# Redesigning a nanobody against a blue copper domain protein

The target is a blue (type 1) copper domain-containing protein from Bacteroidota: MLNVWVWGLFLPLIFRGYNPGTESKAPKIYTVEIREMKFVPAEIRVNKGDTIVWVNRDMVAHNVTEEKSKAWASPLLPVGKSWKMVASKNSAYFCSLHPVMKGRIAVQ

The starting binder is a 122-residue nanobody: QVQLQESGGGLVQAGGSLRLSCAASGNLSGIVATGWYRQAPGKEREFVAGIKSDGTTNYADSVKGRFTISRDNAKNTVYLQMNSLKPEDTAVYYCAVNQLLDRRIDYYDYYWGQGTQVTVSS

Folding the sequences together gives this model.
């Protein structure tokens, strides 16, 4: 009397809860290089909560500054120095020392 | 604009030394920095050492204490002294110049030499 109905209820629960056992507990870390007066890659696609690290591999100092409202900015980054930030929303950014240098974060 | 010629590469045993030269000619005005990059097979080109027009030097962490950049303004030549060479230093070494071309819009560009091969054998 209850066998088919109870069996059907357990199937959705089993598929929903117990097969993907390989969740990552750490956010992903992405690197943007600053080199040759460019951000490389110029656009990076990340998930909300991922970490972005900018590494200055150029022979002059740079920074990373949010373009629209200046909501965030790195300190000055001398050669070889890095700065990191947690991604929260789509952002356009630039180097305020070299304004033609543009980059973009796309949060998916 | 500026033309760059590297020389001084070659084959050397691990622990050995080489001195690279980068001679600059053409329009030398507006040079902000001169330096060395290198590219190993299958890798991206990476910064090695630089010297700014004010004489300030900078080095990649992987070469600090082993490599020294210097400049002879009379010869328009920048040198890279490479000591204690390791097999992982094997690469094509490129001289590069960062040059300010238009101050009104902060326009900078890079000019590159043809490259010189450095091979470090064990």
């Amino acid at each position: 009397m209850l066998n088919v109905w109870v069996w059907g209820l357990f199937l959705p629960l089993i598929f929903r809860g117990y097969n993907p056992g390989t969740e990552s507990k750490a956010p992903k870390i992405y690197t943007v290089e600053i080199r040759e007066m460019k951000f490389v890659p110029a656009e990076i696609r990340v998930n909300k909560g991922d970490t972005i690290v900018w590494v200055n591999r150029d022979m002059v100092a740079h920074n990373v500054t949010e373009e629209k409202s200046k909501a965030w900015a790195s300190p000055l980054l001398p050669v070889g120095k890095s700065w990191k930030m947690v991604a929260s929303k789509n952002s356009a950014y630039f180097c305020s020392l070299h304004p033609v240098m543009k980059g973009r974060i796309a949060v998916q | 604009q500026v033309q760059l010629q590297e020389s001084g590469g070659g084959l050397v045993q691990a622990g050995g030394s080489l001195r690279l030269s980068c001679a600059a000619s053409g329009n030398l005005s507006g040079i902000v920095a001169t330096g060395w990059y290198r590219q190993a097979p299958g890798k991206e080109r990476e910064f090695v050492a630089g010297i700014k027009s004010d004489g300030t030097t900078n080095y990649a962490d992987s070469v600090k204490g082993r490599f020294t950049i210097s400049r002879d303004n009379a010869k328009n030549t920048v040198y890279l002294q490479m000591n204690s060479l390791k097999p992982e230093d094997t690469a094509v070494y490129y001289c590069a110049v960062n040059q300010l071309l238009d101050r009104r819009i902060d326009y900078y560009d890079y000019y590159w030499g043809q490259g010189t091969q450095v091979t470090v054998s064990s």

Numbering is sequential along each chain, not by an antibody scheme. Every structure and outcome here is a computed prediction, untested by experiment.

The site is mostly loops, bringing together the target's Glu36, Met37, Asp58, Met59, Val60, Val79 and residues 97 to 100. Initially, the nanobody's Ala33, Tyr37, Phe47 and Tyr110 gather around target Met59, while its Glu44 and Arg45 form salt bridges. Each candidate is built on, and compared with, the best so far: the working design. All changes are to the nanobody.

## 1. Positions 33, 35 and 110

We change alanine 33 to glycine, glycine 35 to tyrosine and tyrosine 110 to valine. Predicted binding is weaker. Tyr110 rests against target Glu36, Met37 and Met59 and hydrogen-bonds to Asp58, a bond valine's side chain cannot make. The candidate has no reliable placement, so such explanations are inferences.

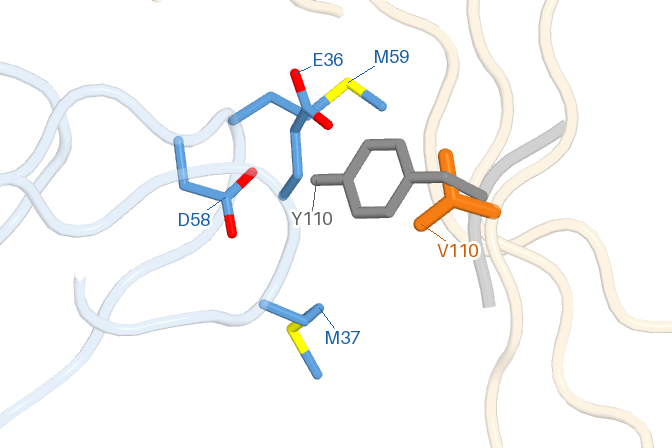
Tyrosine 110 to valine, overlaid on the earlier pose near target Asp58 and Met59, with the old side chain gray, the new orange and target residues blue. The close-ups each come from a single predicted structure, whose polar contacts are dashed; only those that persist from model to model count as bonds in the text.

## 2. Positions 96 and 98

Alanine 96 to tyrosine with asparagine 98 to valine ranks lower. Both original CDR3 residues graze target Met59. A large ring may not fit there, but no dependable pose emerges to tell us.

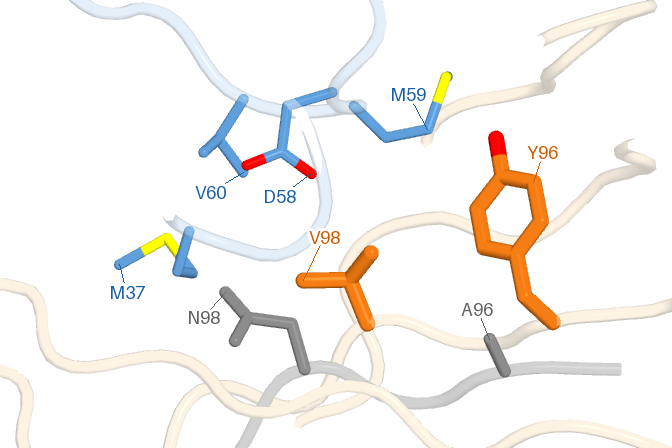
Asparagine 98 to valine and alanine 96 to tyrosine, near target Met59 and Val60.

## 3. Positions 105 and 110

Isoleucine 105 to histidine and tyrosine 110 to glycine give a predicted loss. Ile105 only brushes target Val100, so suspicion falls on losing Tyr110's ring and hydroxyl. The placement is uncertain.

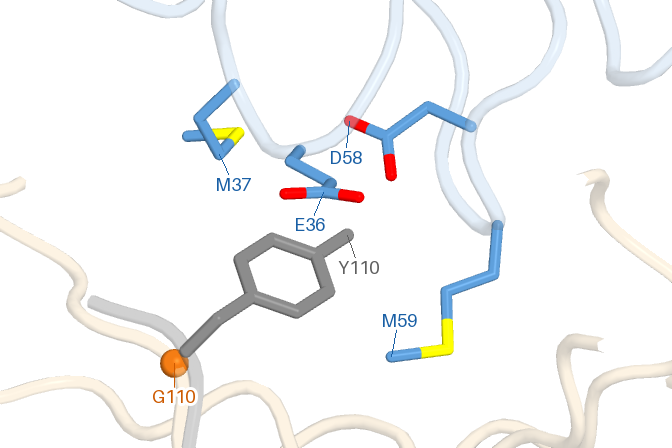
Tyrosine 110 to glycine, overlaid on the earlier pose near target Glu36 and Asp58.

## 4. Positions 96 and 110

Next come alanine 96 to tryptophan and tyrosine 110 to tryptophan. The pair underperforms in silico, with no convincing pose. Position 110 stays aromatic but loses its hydroxyl, and both large rings could crowd target Met59.

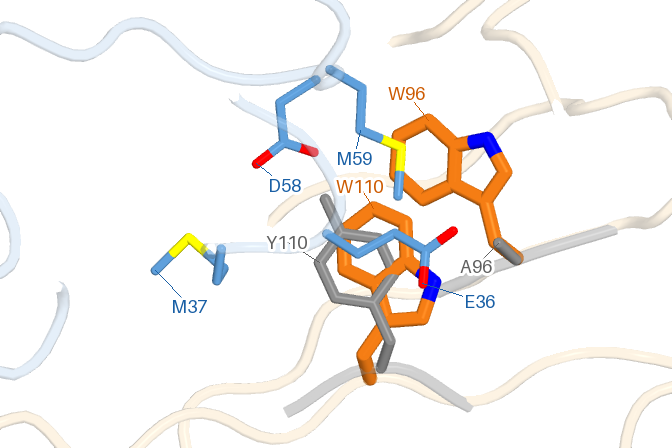
Tyrosine 110 and alanine 96 to tryptophan, overlaid on the earlier pose near target Asp58 and Met59.

## 5. Positions 35 and 105

Glycine 35 to proline with isoleucine 105 to alanine is predicted to be deleterious. The original residues only skim target Met59 and Val100, respectively. Contacts explain little, though proline might distort the backbone.

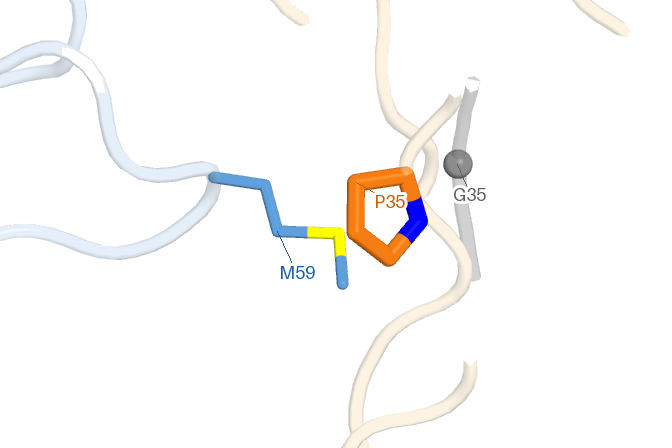
Glycine 35 to proline, overlaid on the earlier pose beside target Met59.

## 6. Positions 52 and 105

Lysine 52 to leucine with isoleucine 105 to threonine ranks higher. In CDR2, lysine merely grazed target Met59, whereas leucine settles against Val60, plausibly a better match for this greasy patch. Thr105 keeps the faint touch on target Val100, and Tyr110 stops packing against target Met37. This becomes the working design.

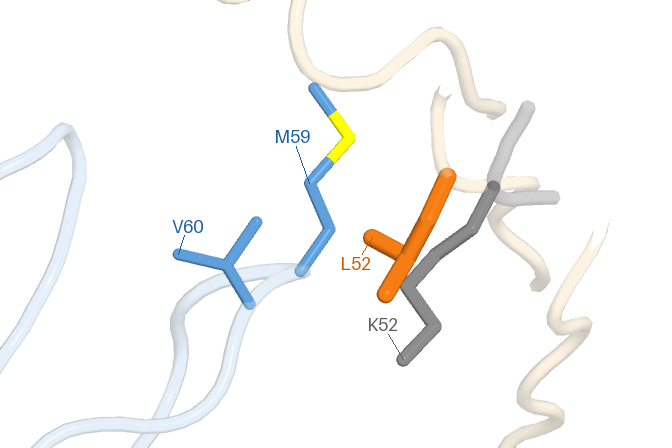
Lysine 52 to leucine, beside target Met59 and Val60.

## 7. Positions 98 and 110

With asparagine 98 to valine and tyrosine 110 to lysine, predicted binding is much weaker. Lysine might seem suited to the target's acidic Glu36 and Asp58, but it lacks the flat ring that lay against Glu36 and Met59. No trustworthy pose appears.

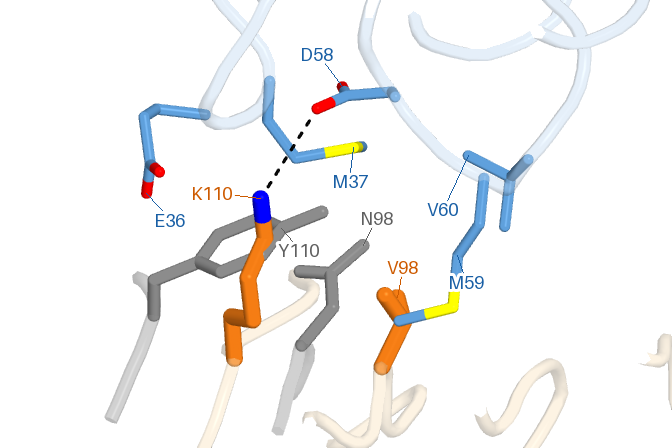
Tyrosine 110 to lysine and asparagine 98 to valine, near target Asp58, Met59 and Val60.

## 8. Positions 34, 108 and 110

We try threonine 34 to phenylalanine, tyrosine 108 to isoleucine and tyrosine 110 to arginine. The candidate ranks far lower and has no clear placement. It gives up two rings, one on target Met37 and the other hydrogen-bonded to target Asp58, so we cannot single out a cause.

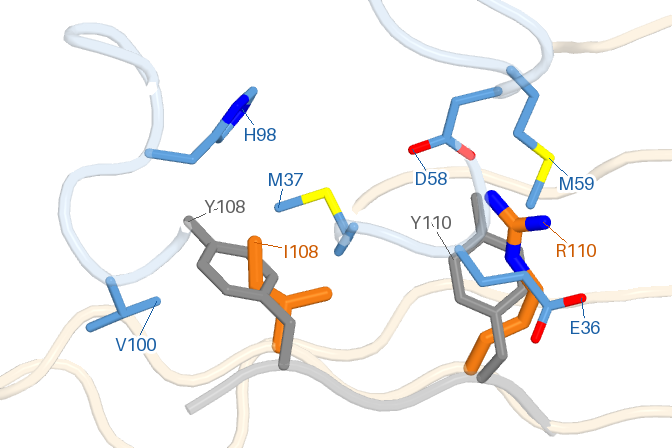
Tyrosine 110 to arginine and tyrosine 108 to isoleucine, overlaid on the earlier pose near target Met37 and Asp58.

## 9. Positions 106 and 108

Aspartate 106 to proline and tyrosine 108 to serine bring a predicted gain. Both positions actually lose packing, against target Val100 and Met37 respectively. Proline just reaches the target's Leu97, and serine its Met37 and His98.

Elsewhere, the nanobody's Tyr37 gains a hydrogen bond to target Asp58, its Glu44 a salt bridge to Arg35, and its Asn98 packing against Val60. Perhaps a stiffer, slimmer CDR3 lets the nanobody seat better. Both changes join the working design.

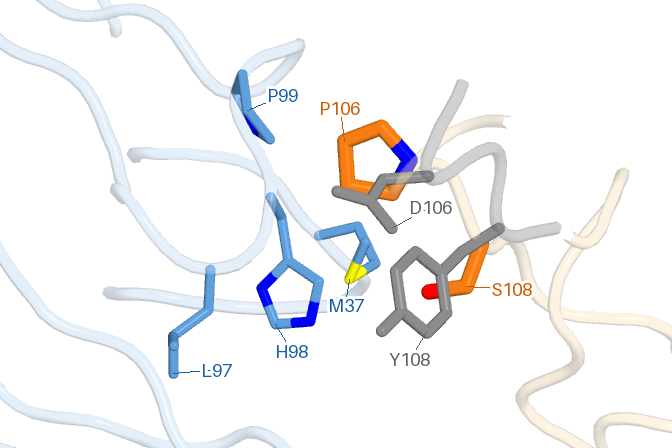
Tyrosine 108 to serine and aspartate 106 to proline, near target Met37 and Leu97, with the old binder overlaid on the new pose.

## 10. Positions 34 and 59

Threonine 34 to proline with tyrosine 59 to tryptophan underperforms badly in silico. Thr34 hardly meets target Met59, and the nanobody's Tyr59 has no lasting contact. The contacts offer no explanation, but proline may disturb the fold.

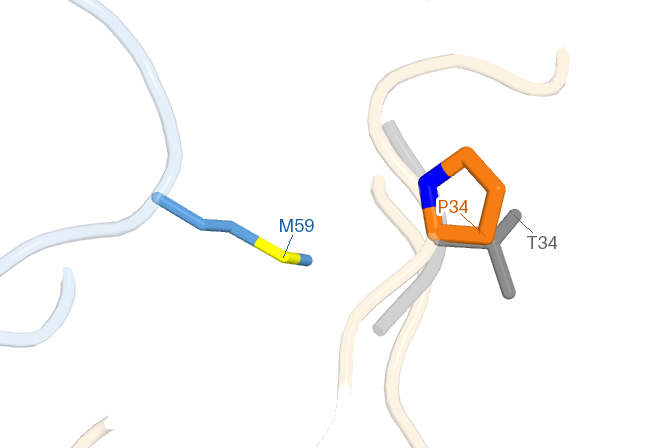
Threonine 34 to proline, overlaid on the earlier pose beside target Met59.

## 11. Positions 50 and 110

Glycine 50 to leucine and tyrosine 110 to lysine produce a large predicted loss, with the pose unresolved. Leucine adds bulk near target Met59, while lysine again removes the ring and hydroxyl engaging target Asp58. Either could contribute.

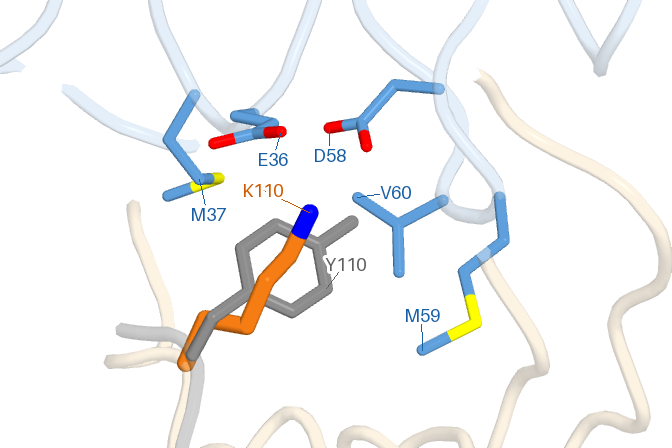
Tyrosine 110 to lysine, overlaid on the earlier pose near target Asp58 and Met59.

## 12. Positions 34, 108 and 109

Now we change threonine 34 to methionine, serine 108 to isoleucine and aspartate 109 to arginine. Predicted binding is much stronger. Where serine made glancing contact, isoleucine nestles against target Met37, Val60 and His98, a largely nonpolar patch suited to a branched hydrocarbon. Met34 still only grazes target Met59, and position 109 has no steady contact before or after.

The nanobody's Tyr37 switches its hydrogen bond from target Asp58 to the backbone of target Arg57. Glu44 loses its salt bridge, and Tyr107 its packing on target Pro99. Ile108 is the likeliest contributor, though untested alone, and its presence here suggests that candidate 8 suffered from its other changes. All three changes carry forward.

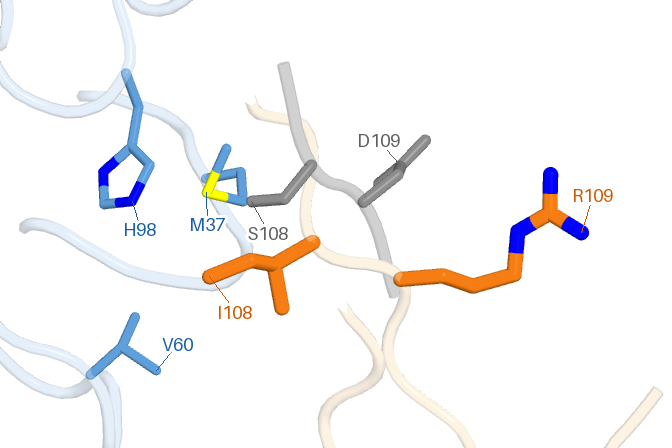
Serine 108 to isoleucine and aspartate 109 to arginine, with target Met37, Val60 and His98.

## 13. Positions 58 and 98

Asparagine 58 to tyrosine with asparagine 98 to threonine ranks far lower. The nanobody's Asn58 lies against target Val79, where a ring may be too large, and its Asn98 brushes target Met59 and Val60. No credible pose lets us separate the effects.

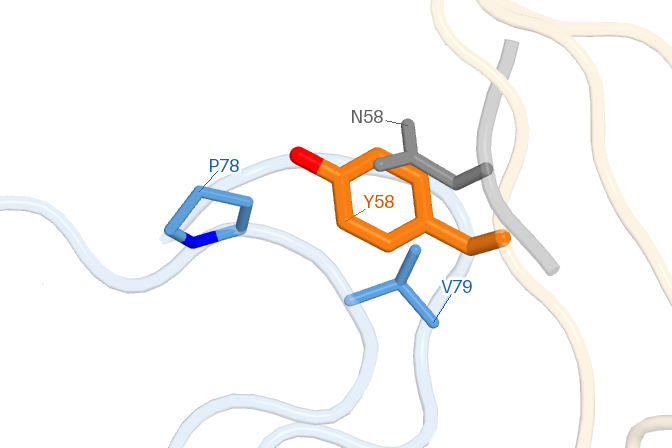
Asparagine 58 to tyrosine, beside target Pro78 and Val79.

## 14. Positions 34 and 58

Methionine 34 to threonine and asparagine 58 to aspartate are predicted to be strongly deleterious. Aspartate keeps asparagine's size but would set a charge against nonpolar target Val79. The reversion at 34 could also matter, and the placement is unreliable.

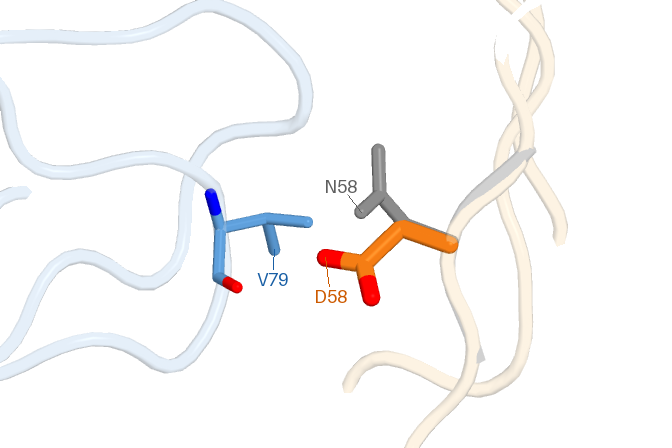
Asparagine 58 to aspartate, overlaid on the earlier pose beside target Val79.

## 15. Positions 52, 106 and 107

For leucine 52 to threonine, proline 106 to serine and tyrosine 107 to valine, the predicted loss is large. All three originals now touch the target only lightly, so contacts say little. Losing proline might loosen CDR3 beside target residues 97 to 100.

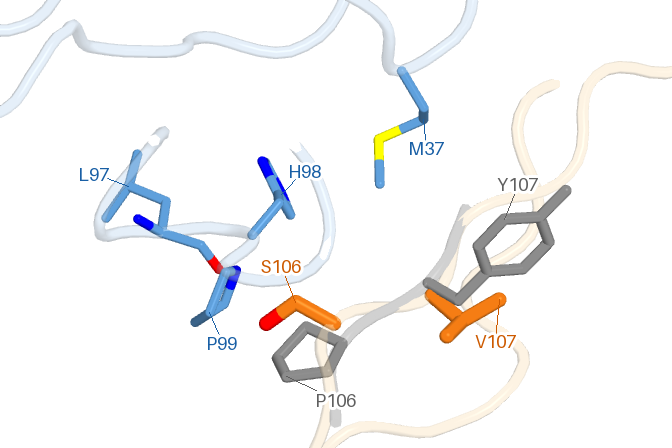
Proline 106 to serine and tyrosine 107 to valine, overlaid on the earlier pose near target Met37 and His98.

## 16. Positions 52 and 110

Leucine 52 to serine with tyrosine 110 to aspartate makes predicted binding far weaker, leaving no secure pose. Tyr110 lies against target Glu36 and Asp58, which would probably repel another acid. Serine also removes a nonpolar side chain near target Met59.

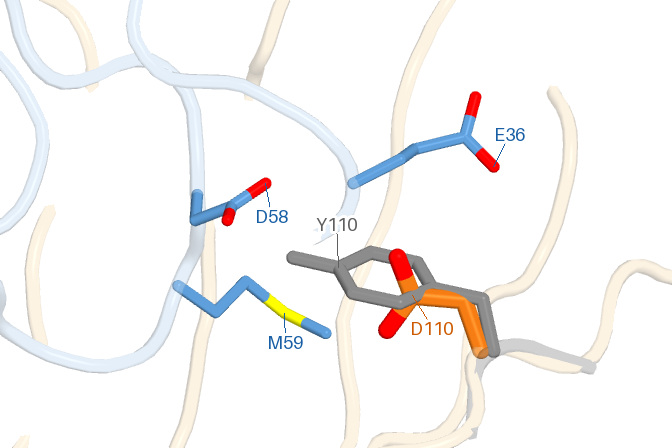
Tyrosine 110 to aspartate, overlaid on the earlier pose near target Glu36 and Asp58.

## 17. Positions 98 and 110

Asparagine 98 to leucine and tyrosine 110 to histidine rank much lower, with the pose in doubt. Histidine offers a ring and a hydrogen-bond donor, but may be too short to reach target Asp58. Leucine could also crowd target Met59 and Val60.

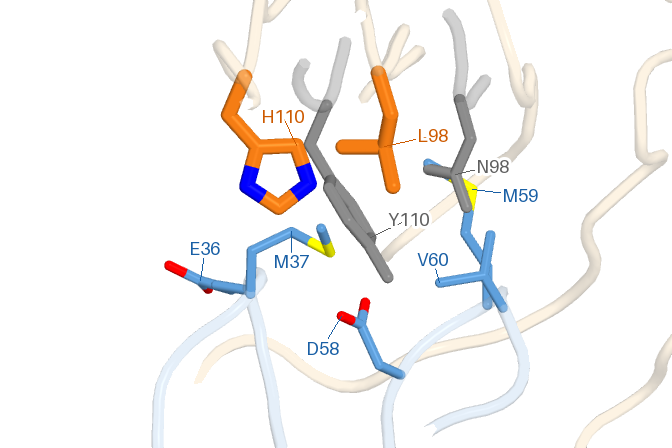
Tyrosine 110 to histidine and asparagine 98 to leucine, near target Asp58, Met59 and Val60.

## 18. Positions 33 and 106

Alanine 33 to aspartate with proline 106 to leucine underperforms heavily in silico. Aspartate would put a charge where alanine meets target Met59, and leucine removes proline's backbone restraint. Without a firm pose, both remain possible causes.

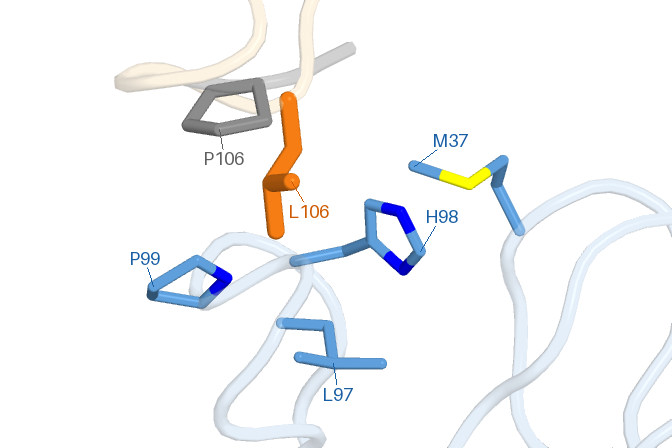
Proline 106 to leucine, overlaid on the earlier pose near target Leu97 and His98.

## What this target favors

The best design is candidate 12: QVQLQESGGGLVQAGGSLRLSCAASGNLSGIVAMGWYRQAPGKEREFVAGILSDGTTNYADSVKGRFTISRDNAKNTVYLQMNSLKPEDTAVYYCAVNQLLDRRTPYIRYYWGQGTQVTVSS

It carries Met34, Leu52, Thr105, Pro106, Ile108 and Arg109, and ranks far above the start, although its predicted interface is only moderately confident.

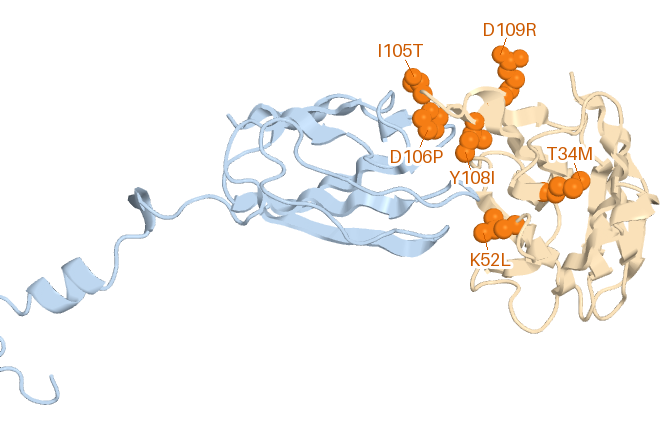
The final complex, target pale blue and binder pale orange, with changed side chains as orange spheres.

The predictions favor a nonpolar cradle for target Met59, formed by the nanobody's Ala33, Tyr37 and Phe47, with Tyr37 also hydrogen-bonding to the target backbone. They favor a branched hydrophobic residue at 108 against target Met37, Val60 and His98, and compact, neutral Asn58 alongside Phe47 on target Val79. Leu52 and Pro106 touch lightly but arrive in higher-ranking candidates.

The nanobody's Tyr110 and Trp112 cover target Glu36, and Tyr110 hydrogen-bonds to target Asp58. Every candidate replacing Tyr110 or Asn98 ranks lower, though always with other changes present. The nanobody's Glu44 ends up near the like-charged target Glu33, a possible weakness left untested. Above all, the predictions favor keeping Tyr110's ring and hydroxyl, and avoiding large rings or negative charges beside the target's Met59 and Val79 beyond those already there.